A nanobody against a response regulator from Streptosporangiaceae

The target is a response regulator transcription factor from Streptosporangiaceae, or possibly one domain of it.

Target sequence: MASSIAVSDRDLNILTLLAAGFSTELIARHLYVSKPTAAEHCGRLFARFGCKNRTELVAYAYAHGLLETGVWPPHAARQAQQRTWAETLP

Starting nanobody: QVQLVEYGGGSVQAGGYLRLSCVASGSISSFLFMGWYRQAPGKERELVASILSRGQTIYADSVKGRFTISRDNAKNTVYLQMNSLKPEDTAVYYCAAFDIRRGTEPYWGQGTQVTVSS

The predicted pose of the binder on its target:
């Protein structure tokens, strides 16, 4: 199954961290950005995919093949990683 | 509980290469994500590269295509191969580790200096 959804590496990495249970604060520390900046990244993902919270977003990511099923800790799906995408979607 | 020691820093000319390593010891688990950060004089610390326990990588835009992070789980070691080095890569490079199950502050190494002369 090929994903029809194009995501940037940054988005895919944020999705993986969210699925791993990182709080917004821990995502910010991991990426070394401010907490508001990390929240903004997460919020843009919610809006883009029409998800109202991280639970829906993580479920969406698994349902659409963005995250690899059957592995722990969470990991981006190989097909999603194979997409070469310019830094961010416009 | 986790101790991190960086190796491999030094001075090179622009266009050169260096390989950093970070050895982790102590309470290591499969839930430990590791990465490299750097801080240049007068600038804020920034993410360089991170590697998750199963090999997914994250890179800062400024190093994509030039730097490669990798990990050897048997040795609890994370590497940063730095190619095509530029003077703006000059910084102290820090290894960090994040225990995703505990949600605690990251563990930091002491840092290693990388200097790239033009």
């Amino acid at each position: 199954m090929a994903s029809s959804i194009a995501v940037s590496d940054r988005d895919l990495n944020i999705l993986t961290l969210l699925a791993a249970g990182f709080s917004t604060e821990l995502i910010a520390r991991h990426l070394y950005v401010s907490k508001p900046t990390a929240a903004e990244h997460c919020g843009r993902l919610f809006a883009r995919f029409g998800c109202k919270n991280r639970t829906e977003l993580v479920a969406y990511a698994y349902a659409h093949g963005l995250l690899e099923t059957g592995v722990w800790p969470p990991h981006a799906a190989r097909q999603a990683q194979q997409r070469t995408w310019a830094e961010t979607l416009p | 509980q986790v101790q991190l020691v960086e190796y491999g820093g030094g001075s090179v000319q622009a266009g050169g290469y260096l390989r950093l390593s970070c050895v982790a010891s102590g309470s290591i688990s499969s839930f430990l994500f590791m990465g490299w950060y750097r801080q240049a004089p007068g600038k804020e610390r920034e993410l360089v590269a991170s590697i998750l326990s199963r090999g997914q990588t994250i890179y800062a835009d400024s190093v994509k295509g030039r730097f490669t992070i990798s990990r050897d789980n048997a040795k609890n070691t994370v590497y940063l191969q730095m190619n095509s080095l530029k003077p703006e890569d000059t910084a102290v490079y820090y290894c960090a580790a994040f225990d995703i199950r505990r949600g605690t502050e990251p563990y930091w190494g002491q840092g290693t200096q990388v200097t790239v002369s033009s």

The site combines helical target residues, including Asp9, Asn13, Thr16, Leu17, Glu25, Leu26, Arg29, His30 and Leu31, with loops carrying Phe22, Tyr32 and the stretch from Trp72 to His75. The starting nanobody meets it with all three CDR loops and part of its framework. Numbering runs sequentially along each chain, without an antibody scheme.

All structures and binding outcomes here are computed predictions, not measurements. Each design makes substitutions in the nanobody and is compared with the parent, the best design so far.

The first design changes arginine 54 to asparagine and glutamine 56 to glycine, and is a poorer predicted binder. In CDR2 of the parent, Arg54 lies against the target's Pro73 and His75, while Gln56 only grazes the site. The model cannot place the variant reliably, perhaps because the shorter residues leave that target loop unsupported.

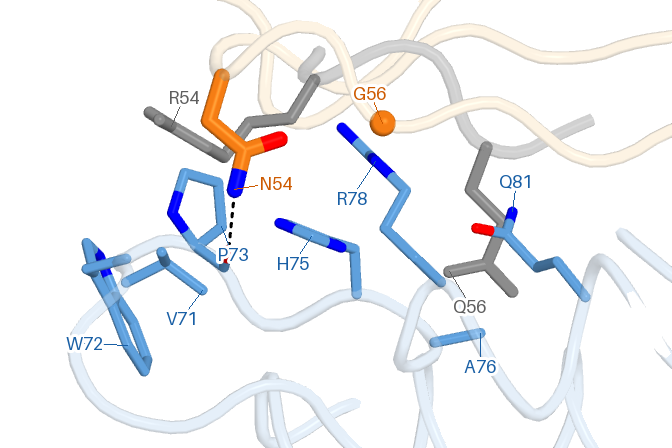
Arginine 54 to asparagine and glutamine 56 to glycine near target Pro73 and His75, with old side chains gray, new ones orange and target residues blue. Throughout, dashed lines are the polar contacts of just the one model drawn; a bond that most other predictions lack is treated as absent in the text.

Changing isoleucine 100 to phenylalanine, arginine 101 to threonine and glutamate 105 to threonine, all in CDR3, is expected to hurt. The parent's Ile100 touches target Phe22, Glu105 forms a salt bridge with target Arg29, and Arg101 has no steady partner. No dependable pose emerges. Threonine at 105 may be too short to reach the arginine.

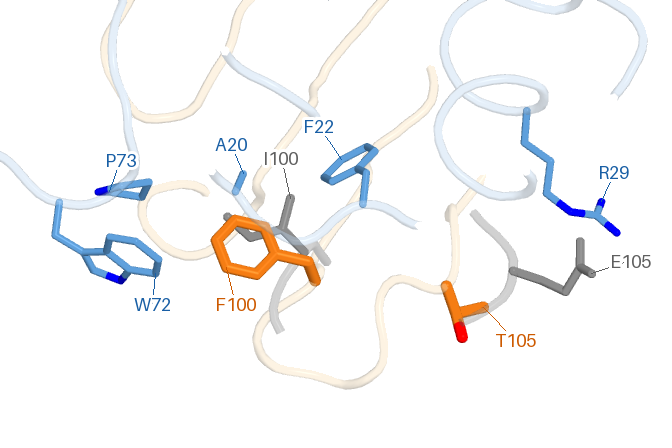
Isoleucine 100 to phenylalanine and glutamate 105 to threonine, laid onto the parent's pose, with target Phe22 and Arg29.

With phenylalanine 98 to alanine and isoleucine 100 to methionine, the nanobody is less likely to bind, by the model. The parent rests these CDR3 side chains on target Arg29 and Phe22, respectively. The variant's placement is uncertain, plausibly because alanine supplies little of the ring's packing surface.

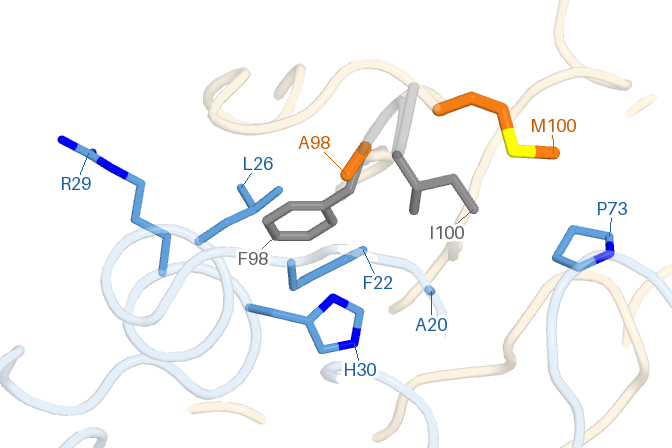
Phenylalanine 98 to alanine and isoleucine 100 to methionine, laid onto the parent's pose, with target Phe22, Leu26 and Arg29.

Serine 53 to glycine and isoleucine 58 to leucine, both in CDR2, give a better predicted binder, which becomes the parent. Position 53 gives up a faint contact with target Pro73. Leu58 keeps isoleucine's contact with target Asn13 and also reaches Asp9. The nanobody's Gln56 gains packing and a backbone hydrogen bond with target His75, and its Phe98 meets target Leu26. Leucine's different branching or glycine's flexibility may let the loop settle more closely.

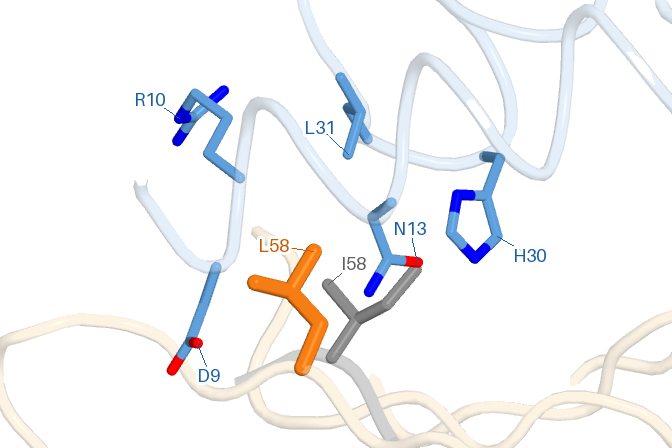
Isoleucine 58 to leucine, with target Asp9 and Asn13.

The pairing of serine 50 to leucine with glutamate 105 to aspartate is expected to hurt badly, and yields no reliable complex. The parent's Ser50, in CDR2, hydrogen-bonds to target His30, which a leucine side chain cannot do. Aspartate keeps the charge of Glu105 but has less reach toward target Arg29.

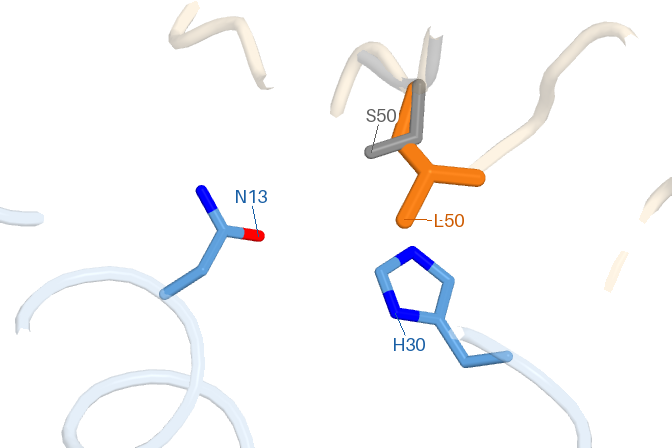
Serine 50 to leucine, laid onto the parent's pose, with target Asn13 and His30.

Leucine 32 to methionine, in CDR1, and leucine 58 to proline make a poorer predicted binder. Met32 loses leucine's contact with target Phe22, and Pro58 keeps target Asn13 but loses Asp9. The nanobody's Arg54 also gives up its packing on target Val71 and Pro73 and its backbone hydrogen bond to His75. New contacts made by its Phe33 and Leu52 apparently do not compensate.

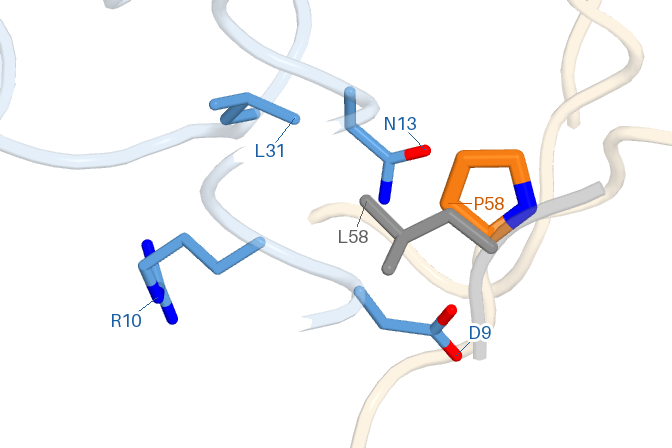
Leucine 58 to proline, with target Asp9 and Asn13.

A design with leucine 52 to tyrosine, arginine 54 to tryptophan and leucine 58 to aspartate is much less likely to bind, by the model. In the parent, these CDR2 residues cover target Thr16, the Pro73 loop, and Asp9 and Asn13, respectively. The variant has no settled position. Its larger rings may crowd the interface, and Asp58 may repel target Asp9.

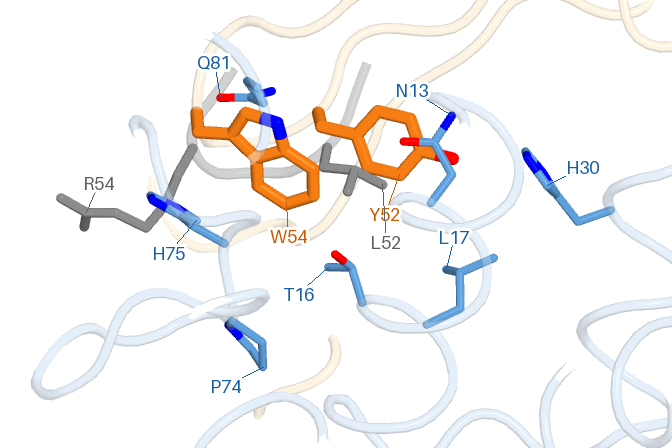
Leucine 52 to tyrosine and arginine 54 to tryptophan, with target Thr16, Leu17 and His75.

Glutamine 56 to glutamate with glutamate 105 to isoleucine gives a far poorer predicted binder, which the model cannot dock with confidence. The parent's Gln56 hydrogen-bonds to target Thr16 and the backbone of Ala76. Glutamate lacks the amide's hydrogen-bond donor, and isoleucine offers target Arg29 no polar partner. Either loss could matter.

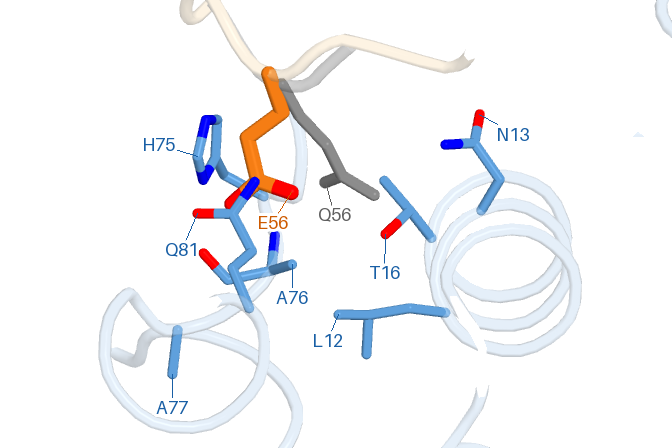
Glutamine 56 to glutamate, laid onto the parent's pose, with target Thr16, His75 and Ala76.

A large loss is also expected from glutamine 56 to threonine with threonine 104 to aspartate. In CDR3 of the parent, Thr104 sits against target Glu25 and Leu26 and makes a backbone hydrogen bond to Arg29. The new pose is unreliable, but aspartate could repel Glu25, and Thr56 is probably too short to bridge target Thr16 and Ala76.

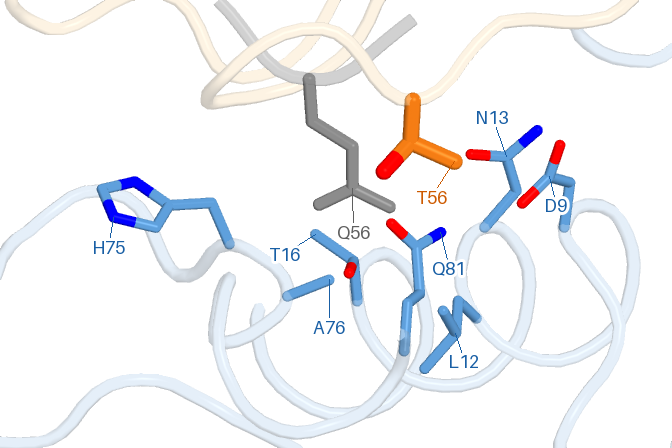
Glutamine 56 to threonine, with target Thr16, His75 and Ala76.

Substituting leucine 52 to glycine, arginine 54 to lysine and leucine 58 to phenylalanine makes binding much less likely, by the model, and leaves the pose unresolved. Glycine removes the side chain that touches target Thr16, lysine lacks arginine's flat end for packing along the Pro73 loop, and phenylalanine adds bulk beside target Asn13. Their effects cannot be separated.

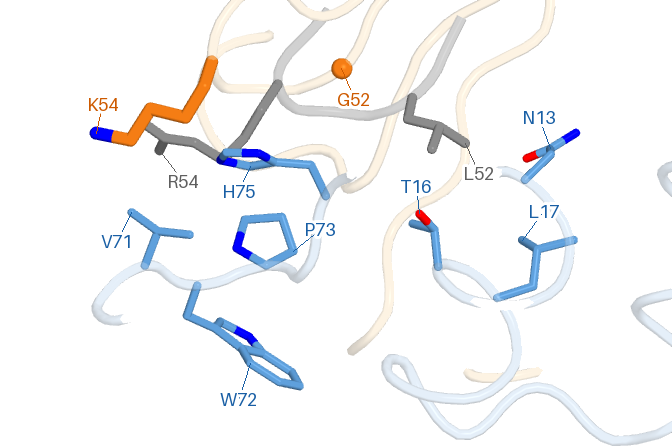
Leucine 52 to glycine and arginine 54 to lysine, with target Thr16, Pro73 and His75.

Phenylalanine 33 to isoleucine and serine 50 to aspartate produce a much poorer predicted binder with no trustworthy pose. The parent's Phe33, in CDR1, lies against target Phe22 and His30, and Ser50 hydrogen-bonds to that same histidine. Losing the ring while bringing a charge into this close-packed spot may undermine the contact from both sides.

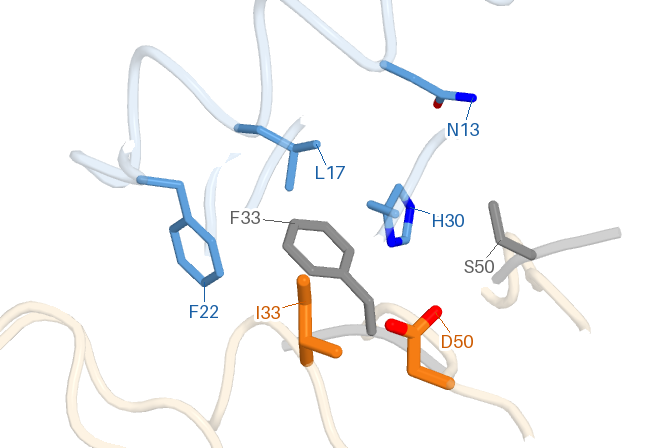
Phenylalanine 33 to isoleucine and serine 50 to aspartate, with target Phe22 and His30.

Together, serine 30 to lysine, threonine 57 to leucine and glutamate 105 to glutamine are expected to help, and are carried forward. Gln105 replaces the salt bridge to target Arg29 with a hydrogen bond, so a negative charge appears dispensable here. Lys30, in CDR1, merely brushes target Pro73, and Leu57, in CDR2, has no steady partner. The nanobody's Phe31 gains target Trp72 and Pro73, and its Phe33 gains Pro73, although contacts with target Phe22, His30 and Glu25 are lost elsewhere. The benefit may come from this shift in CDR1 packing.

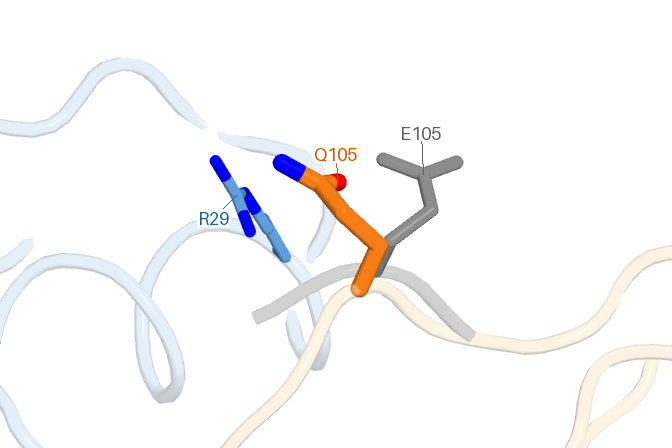
Glutamate 105 to glutamine, with target Arg29.

The design carrying phenylalanine 98 to glutamine and proline 106 to aspartate is far less likely to bind, by the model, and cannot be positioned reliably. The parent's Phe98 now nestles among target Phe22, Leu26, Arg29 and His30, while Pro106 only skims Arg29. A polar amide probably suits that cluster poorly, and removing proline may loosen CDR3.

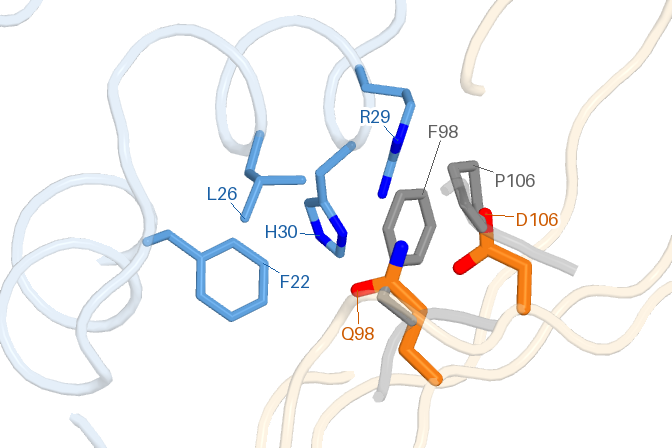
Phenylalanine 98 to glutamine and proline 106 to aspartate, with target Phe22, Leu26, Arg29 and His30.

Phenylalanine 98 to isoleucine with glycine 103 to tyrosine is expected to hurt greatly, again without a clear pose. Isoleucine is hydrophobic but lacks the flat ring that fits the same cluster. Tyrosine adds bulk where the parent's Gly103 just grazes target Leu26, so crowding is another possible cause.

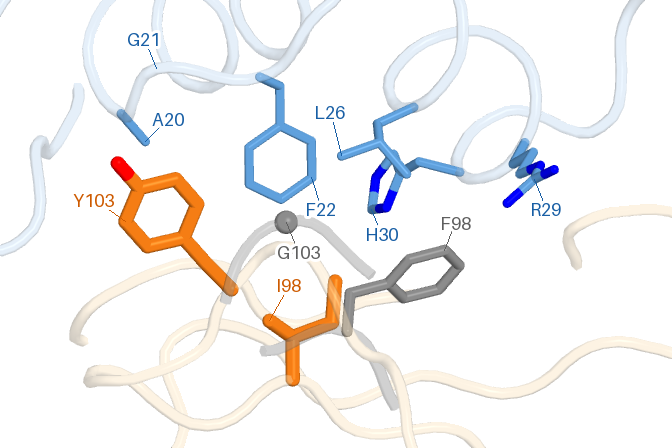
Phenylalanine 98 to isoleucine and glycine 103 to tyrosine, with target Phe22, Leu26 and His30.

Glycine 53 to glutamine and isoleucine 100 to glutamate yield a better predicted binder and a new parent. Neither new residue touches the target steadily, whereas Ile100 lay against target Phe22 and Pro73. The pose shifts: the nanobody's Leu32 gains target Phe22 and Leu26, its Phe33 trades target Leu17 for His30, and its Phe31 leaves target Trp72 and Pro73. The substitutions' own contacts do not explain the gain.

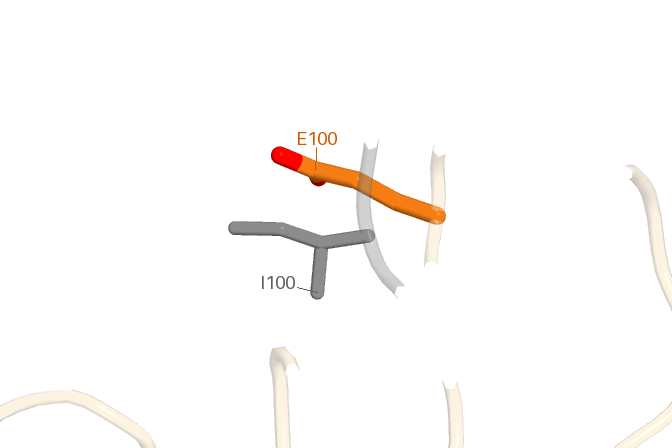
Isoleucine 100 to glutamate, with the old binder laid onto the new pose and no target residue close enough to draw.

Arginine 54 to isoleucine with threonine 104 to aspartate makes a far poorer predicted binder, and the parent is kept. Ile54 preserves the packing on target Trp72 and Pro73. Asp104 keeps the backbone hydrogen bond to target Arg29 and adds a salt bridge, but sits close to the like charge of target Glu25. The nanobody's Gln56 gains packing on target His75 but loses its hydrogen bond to the Pro74 backbone, and its Lys64 stops packing on target Asp9. Repulsion and these losses may outweigh the new bridge.

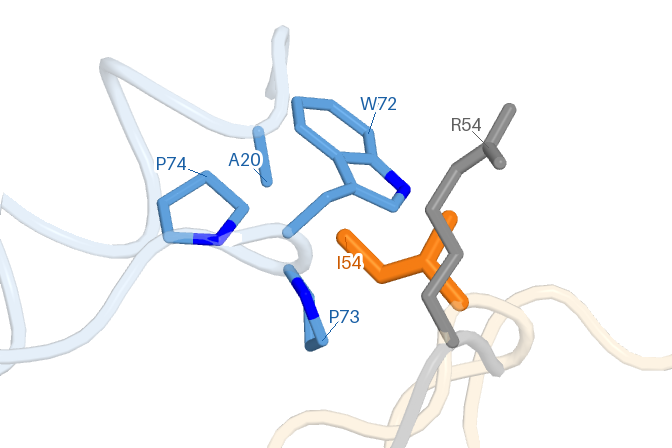
Arginine 54 to isoleucine, with target Trp72 and Pro73.

The best design overall therefore carries Lys30, Gln53, Leu57, Leu58, Glu100 and Gln105. It is a far better predicted binder than the starting nanobody, with a confidently modelled interface.

Final nanobody: QVQLVEYGGGSVQAGGYLRLSCVASGSISKFLFMGWYRQAPGKERELVASILQRGQLLYADSVKGRFTISRDNAKNTVYLQMNSLKPEDTAVYYCAAFDERRGTQPYWGQGTQVTVSS

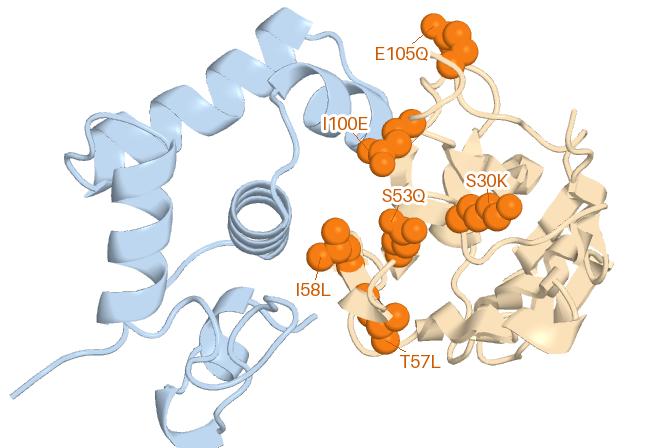
The final complex, with the target pale blue, the binder pale orange and side chains that differ from the start as orange spheres.

The predictions favor hydrophobic cover for target Phe22, Leu26 and His30, supplied by the nanobody's Leu32, Phe33 and Phe98, with a small, neutral Ser50 hydrogen-bonding to His30. In CDR2 they favor leucines at 52 and 58 against the target helix bearing Asn13, Thr16 and Leu17, and long, polar Arg54 and Gln56 along the target's Pro73 loop. Target Arg29 takes a backbone hydrogen bond from Thr104, and neutral glutamine is acceptable at 105. The framework, never varied here, completes the interface: Tyr37, Arg45, Leu47 and Trp108 cover target His30 through Tyr32, and Asp61 and Lys64 meet target Asp9.

The predictions disfavor designs that remove the rings at nanobody positions 33 or 98, replace Ser50, Leu52, Arg54 or Gln56, or put aspartate at 58 or 104, near the target's acidic Asp9 and Glu25. Because every substitution is tested alongside others, these preferences are inferences from combinations, and no single substitution has an established effect.